Designing a minibinder for 4a-hydroxytetrahydrobiopterin dehydratase

The target was 4a-hydroxytetrahydrobiopterin dehydratase from a Betaproteobacteria bacterium.

Target sequence: MTANLKQSIDPNVFVDRLQAALSSMEIHNQAWRIRDTGTMIERHFHFADFRSGFAFMAHMALFSEHLDHHPSWTQDYKNLLITLQTHDLGGLSELDLQWAVEAERLFCTNTR

Starting binder: DEEEEDMSEEEAFRLFKEIVKELKRNYPRYEEQGLDASWLLGISERKIMRAYERVWKQMRRRR

Predicted structure:
Amino acid sequence: MTANLKQSIDPNVFVDRLQAALSSMEIHNQAWRIRDTGTMIERHFHFADFRSGFAFMAHMALFSEHLDHHPSWTQDYKNLLITLQTHDLGGLSELDLQWAVEAERLFCTNTR
Amino acid sequence: DEEEEDMSEEEAFRLFKEIVKELKRNYPRYEEQGLDASWLLGISERKIMRAYERVWKQMRRRR
Repeated sequence: MTANLKQSIDPNVFVDRLQAALSSMEIHNQAWRIRDTGTMIERHFHFADFRSGFAFMAHMALFSEHLDHHPSWTQDYKNLLITLQTHDLGGLSELDLQWAVEAERLFCTNTR
Repeated sequence: DEEEEDMSEEEAFRLFKEIVKELKRNYPRYEEQGLDASWLLGISERKIMRAYERVWKQMRRRR
């Protein structure tokens, strides 16, 4: 487990690494979008029902506390908009990558 | 599936705690499916409460 992951990652490298990690888990989507000229990444999730979305948020909130790294998110019924960034770096870091991977793995697990 | 426009704080807290129990109970199944959830077994009560507060903040913003 790497604990010292606070360095900026070039947005194109970040996306390549994220896609590689998702592909290694047999997750095939390009749902994450680079925003704000490369300093943020964004993902919309849609859930089958309210409880599924609430459970996802609960798991990811616990993971965020574990990682000591938190998203900005907005929940609206069955939809969840997530924005990730490492504010003190003004960009994306390994922590954002770890969060995105965990989120995608969890989402895939819940939708099987 | 029930859509609730006015979930109380008490209801949200109870649901959150039930989800935490389910996550901890289902830990082996998550690992079988490739999800590393080992950190969940050791997470402190303080972090659990902070996680709840963050989720509850989002729930209050519904409308």

All structures were computed models of the binder with its target, and all binding outcomes were predictions drawn from them, not measurements.

Round 1 introduced L23I/I43A into the starting binder. L23, in helix 1, lay against target H59, and the loop residue I43 against target L62. Predicted affinity decreased sharply. I23 still reached H59, but A43 had no stable contact, binder F16 lost target L62, and binder K47 lost its hydrogen bond to the backbone of target E65. Uncovering the hydrophobic L62 may have been costly, although the two mutations were not separated.

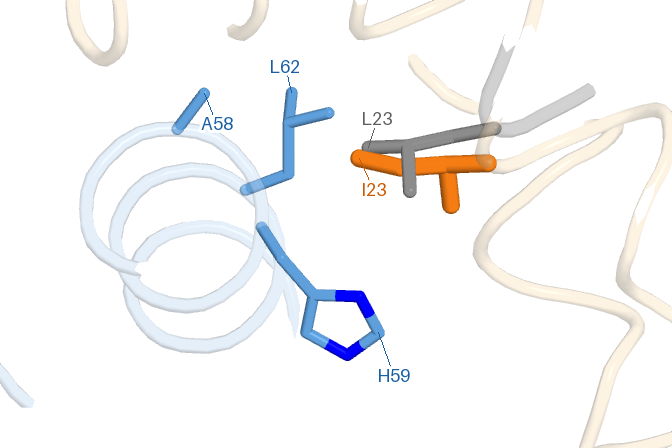
L23I near target A58, H59 and L62, with the old side chain in gray, the new one in orange and target residues in blue. Each close-up shows one of several predicted models, with close polar atoms joined by dashes; the text counts only contacts that most of the models share.

Round 2 tried E3F/Q58Y. E3, in the N-terminal loop, had no regular partner, while Q58 in helix 2 rested on target M57 and W73 and hydrogen-bonded to the W73 backbone. This variant was predicted to bind far worse than the start and could not be placed reliably. A rigid tyrosine ring may have fitted poorly where glutamine had reached the edge of a target strand.

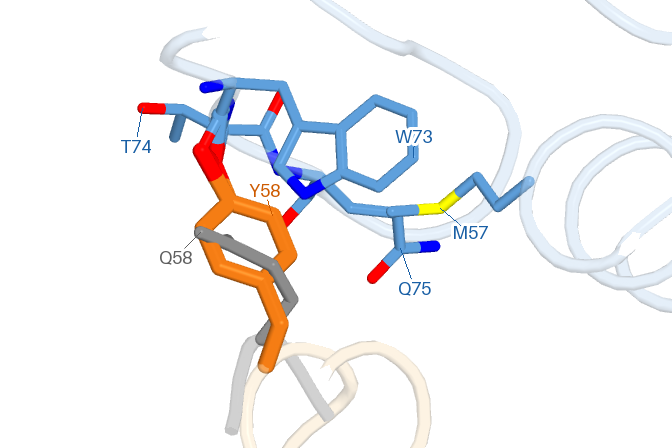
Q58Y beside target M57, W73, T74 and Q75.

Round 3, F16W/Q58L, replaced the same glutamine along with F16, whose ring extended from helix 1 to target F54, A58 and L62. The pair was expected to reduce affinity greatly, and the model gave no trustworthy complex. Leucine cannot make glutamine's side-chain hydrogen bond, and tryptophan may have been too large for the space F16 filled.

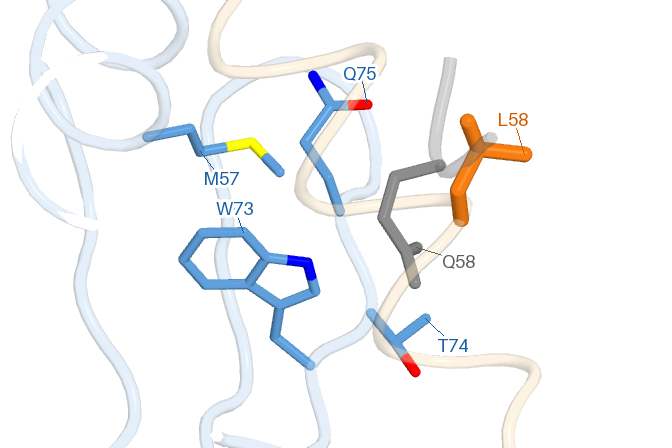
Q58L, overlaid on the earlier design's pose, with target M57, W73, T74 and Q75.

In round 4 the mutations were I19L/R62Y. I19 of helix 1 touched target F54, A55 and A58, whereas R62 in the C-terminal tail only grazed target F50 and Q75. The result was expected to be a weaker binder. Y62 found target D76, but L19 no longer reached A58, and binder Q58 lost its hydrogen bond to target W73. Leucine's different branching may have suited this patch less well.

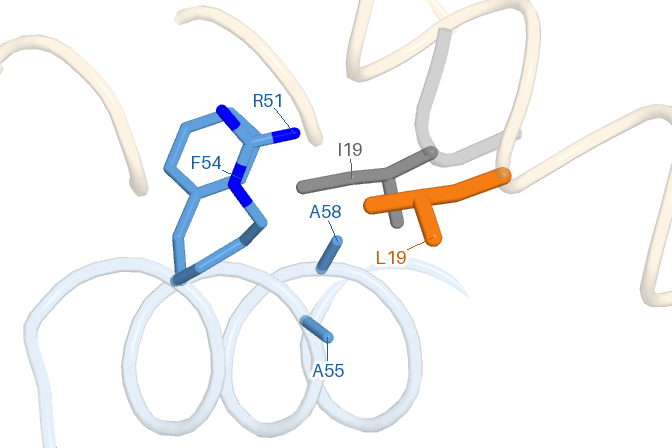
I19L among target R51, F54, A55 and A58.

Round 5 combined F16L/A51P. F16 covered target F54, A58 and L62, and A51 in helix 2 sat against target A61 and L62. By the model, the variant was much less likely to bind, and its position on the target was uncertain. Proline tends to break a helix and leucine offers less surface than phenylalanine, so either could have been responsible.

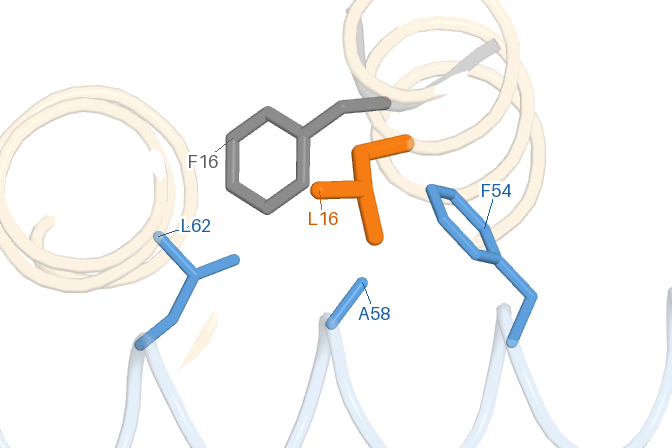
F16L, overlaid on the earlier design's pose, with target F54, A58 and L62.

Round 6 brought in E5R/R54N. The loop residue E5 had no lasting contact, and R54 in helix 2 leaned on target H70. Predicted affinity increased, and this design replaced the start as the running best. R5 lay against target Y77, and N54 hydrogen-bonded to target W73. A short amide is a natural partner for the polar groups along a strand edge, though either new contact could have contributed.

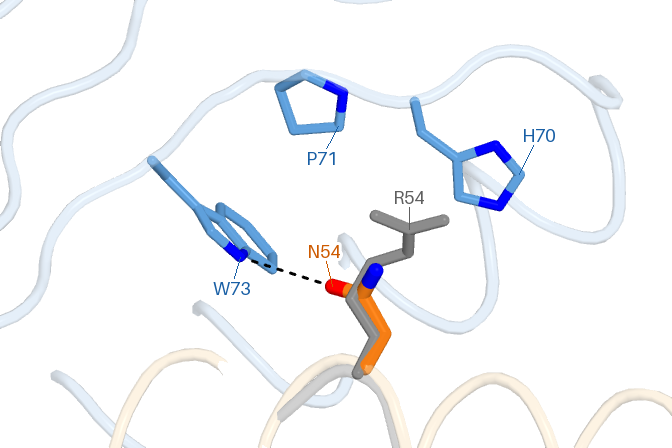
R54N near target H70, P71 and W73.

Round 7 added I19Q/A51F to the running best, in which I19 touched target F54 and A55, and A51 touched target A61 and L62. The variant was predicted to bind much worse, with no dependable placement. Glutamine probably put a polar group on a hydrophobic patch, while phenylalanine may have needed more room than the alanine site offered.

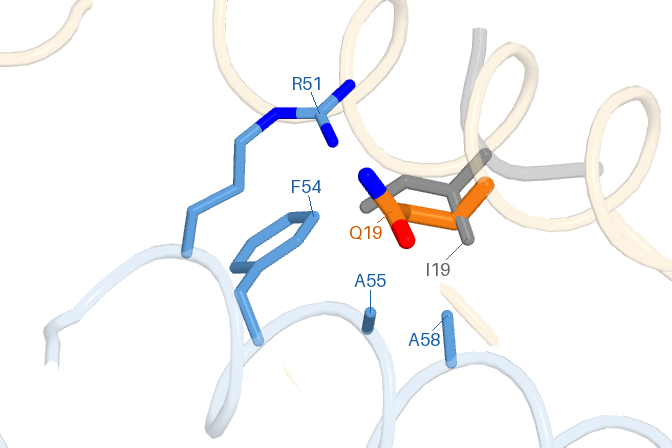
I19Q, overlaid on the earlier design's pose, with target R51, F54, A55 and A58.

Round 8 paired F16L/A51L, changing the binder residues that met target F54, A58 and L62, and target A61 and L62, respectively. Predicted affinity fell steeply, and the binding mode was unresolved. Leucine favors helices, so proline's effect on the backbone could not be the explanation here. Lost aromatic surface at 16, crowding at 51, or both remained plausible.

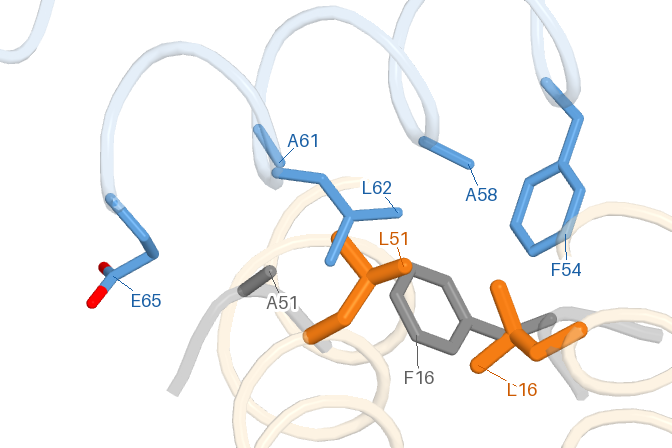
A51L and F16L with target F54, A58, A61, L62 and E65.

Round 9 tested L35I/Q58G. The loop residue L35 contacted target R105 and L106, and Q58 lay on target W73. These mutations were expected to enhance affinity and were carried forward. I35 touched R105 and target T109, and G58 formed a backbone-to-backbone hydrogen bond with target Q75. Binder N54 gained hydrogen bonds to target E65 and, through backbone, to W73, while binder R62 formed a salt bridge with target D76. Removing the side chain at 58 may have let the main chain approach the target strand.

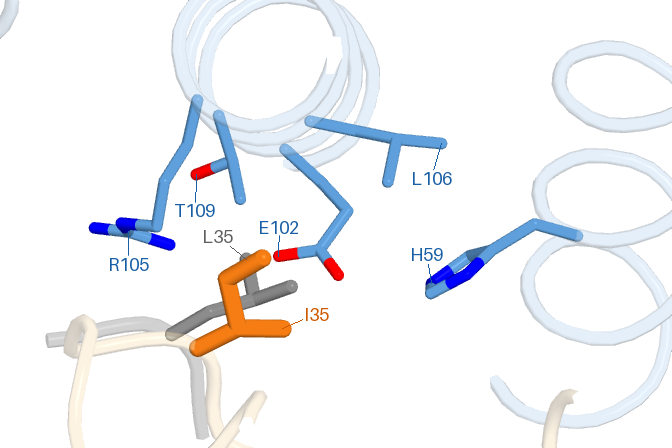
L35I with target H59, E102, R105, L106 and T109.

Round 10 made I43M/M59V in the new running best. I43 touched target L62, and M59, just past helix 2, touched target F50 and F54. Predicted affinity was essentially unchanged, so neither was kept. M43 spread across target L62, E65 and H66, and V59 retained both phenylalanines. Binder R5 lost target Y77, and binder E22 lost its salt bridge with target R51. Gains and losses may have cancelled.

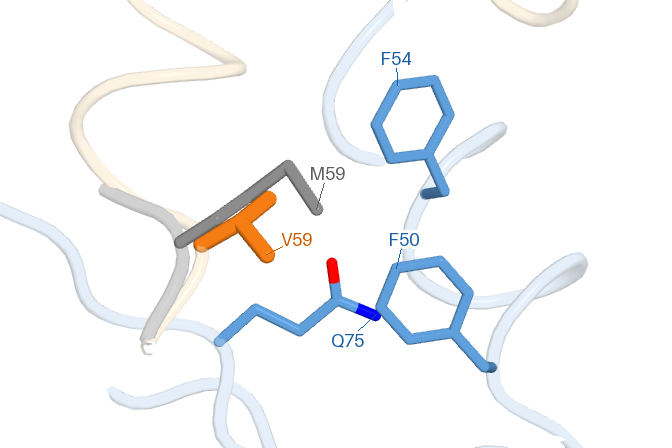
M59V beside target F50, F54 and Q75.

Round 11 joined I43M/R62G, altering the isoleucine on target L62 and the arginine paired with target D76. The variant was predicted to bind about as well as the running best. M43 again added target E65 and H66, and binder F16 picked up target L62, while G62 made no stable contact. A salt bridge from a flexible tail was perhaps worth little.

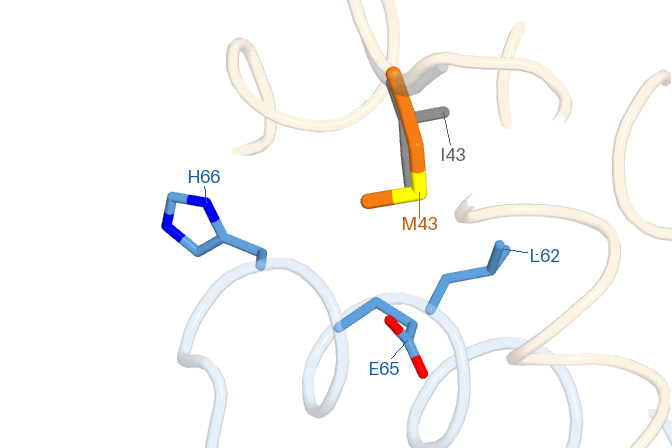
I43M with target L62, E65 and H66.

Round 12 applied I35L/R60V. I35 touched target R105 and T109. R60, in the tail, shared a backbone hydrogen bond with target Q75 and both rested on and formed a salt bridge with target D76. No real change in affinity was expected. L35 returned to R105 and target L106, and V60 kept everything but the salt bridge. Since restoring leucine brought no apparent cost, Q58G seemed the likelier source of the gain in round 9, though R60V clouded the comparison.

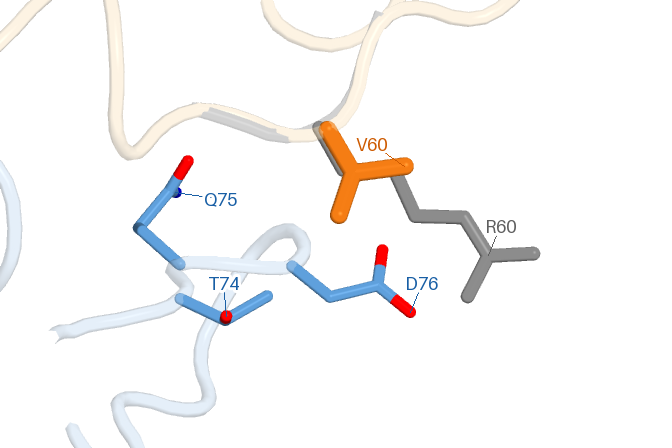
R60V along target T74, Q75 and D76.

In round 13, R5Y/L15A replaced an arginine that touched target Y77 and now formed a salt bridge with target D76, and a helix 1 leucine on target F54. By the model, binding was about as likely as before. Y5 lay against target F50 and Y77, and A15 still reached F54, but neither Y5 nor binder R62 paired with D76. The added aromatic contact may have offset the losses.

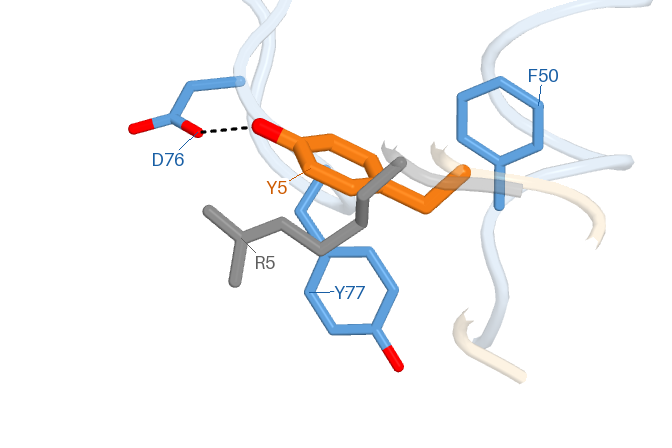
R5Y with target F50, D76 and Y77.

Round 14 used R5K/I43M, changing the arginine at target D76 and Y77 and the isoleucine at target L62. Predicted affinity stayed about level. K5 had no persistent contact, but binder E4 took over Y77. M43 reached target L62, E65 and H66, and binder F16 and L40 also gained L62. The N-terminal loop appeared able to serve Y77 from several positions, and the wider reach of M43 again brought no evident benefit.

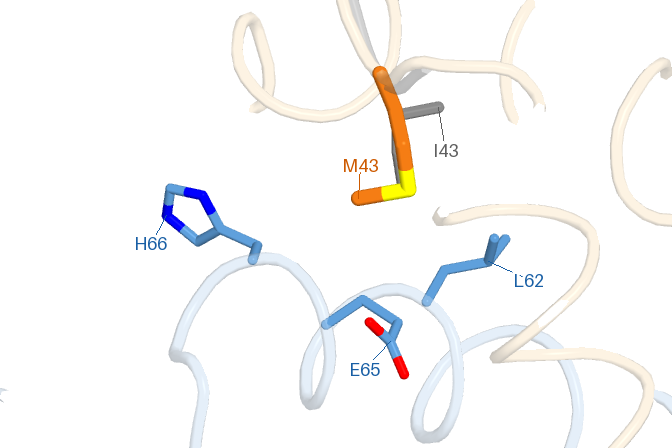
I43M against target L62, E65 and H66.

Round 15 introduced A37L/Y52F. Neither A37, in the loop between the helices, nor Y52, in helix 2, had a steady target contact. The variant was expected to be a stronger binder and became the running best. L37 reached target H59, while F52 stayed off the target. Binder F16 and L40 gained target L62 as binder I48 lost it, and binder E3 replaced R5 at target Y77. Leucine plausibly extended the packed surface, but F52 could also have helped from within the binder's fold.

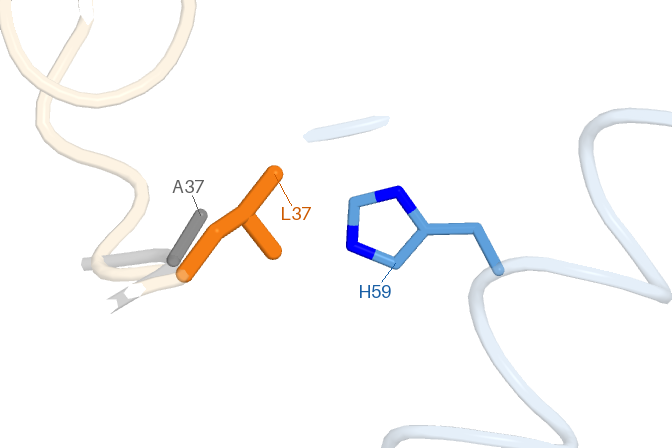
A37L beside target H59.

Round 16 tried A51I/G58N, at the alanine facing target A61 and L62 and the glycine hydrogen-bonded to target Q75. A large decrease in affinity was predicted. I51 added target E65, but N58 only brushed Q75 and lost the backbone bond. Binder F52, M59 and R63 gained contacts with target F54, Q75 and D76, respectively, while binder E18, Q33 and I35 lost theirs with target R51, T109 and L106. The larger side chains may have shifted helix 2 and disturbed the wider fit.

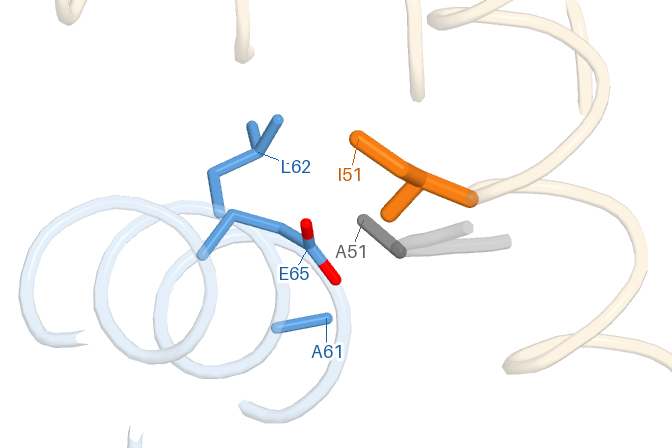
A51I with target A61, L62 and E65.

Round 17 made R61A/R62G in the tail, where R61 had no regular partner and R62 formed a salt bridge with target D76. The variant was predicted to bind much like the running best and was not adopted. Neither new residue held a contact, binder R60 no longer rested on D76, and binder E3 left target Y77. These peripheral interactions again appeared dispensable.

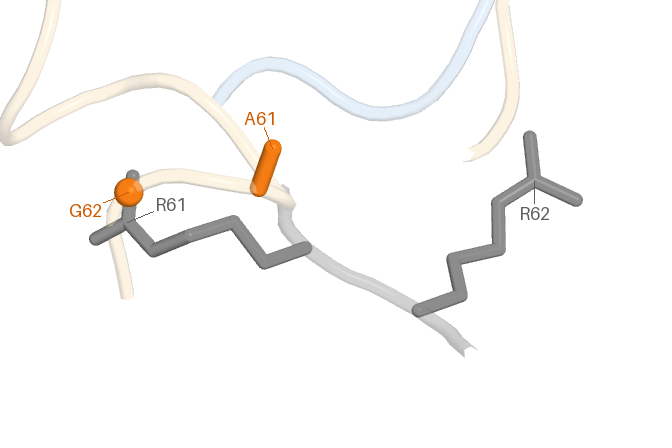
R62G and R61A, with the old binder overlaid on the new pose and no target residue close enough to draw.

The best design overall came from round 15 and carried E5R/L35I/A37L/Y52F/R54N/Q58G. Its interface was modelled with confidence, and it was predicted to bind far better than the start.

Final binder: DEEERDMSEEEAFRLFKEIVKELKRNYPRYEEQGIDLSWLLGISERKIMRAFENVWKGMRRRR

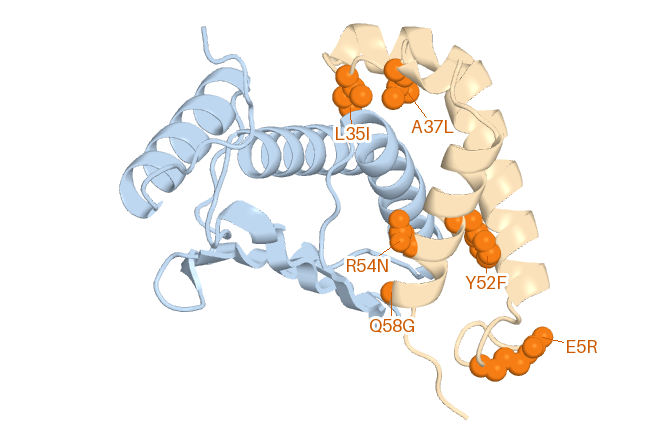
The whole final complex, with the target in pale blue, the binder in pale orange and side chains that differ from the start as orange spheres.

The predictions favored hydrophobic cover for the target helix bearing F54, A58, H59 and L62. Binder F16 and I19 supplied its center, supported by V55, M59, W39 and L40, with L23, Y30 and L37 at H59. At the margins, binder E18 and R50 formed salt bridges with target R51 and E65, and I35 lay against target R105 and L106. Along the target strand from W73 to D76, the model preferred a short polar N54, glycine at 58 and backbone hydrogen bonds from binder 58 and 60 to target Q75. Binder positions 5, 15 and 60 to 62 appeared tolerant, and 43 accepted isoleucine or methionine.

Because mutations came in pairs, the cautions were inferences. Every variant that replaced binder F16, I19 or A51 was predicted to bind worse, as were those with alanine at 43 or tyrosine, leucine or asparagine at 58. The model favored keeping the hydrophobic center intact and avoiding bulk at 51 and 58, where helix 2 seemed to need a close approach to the target.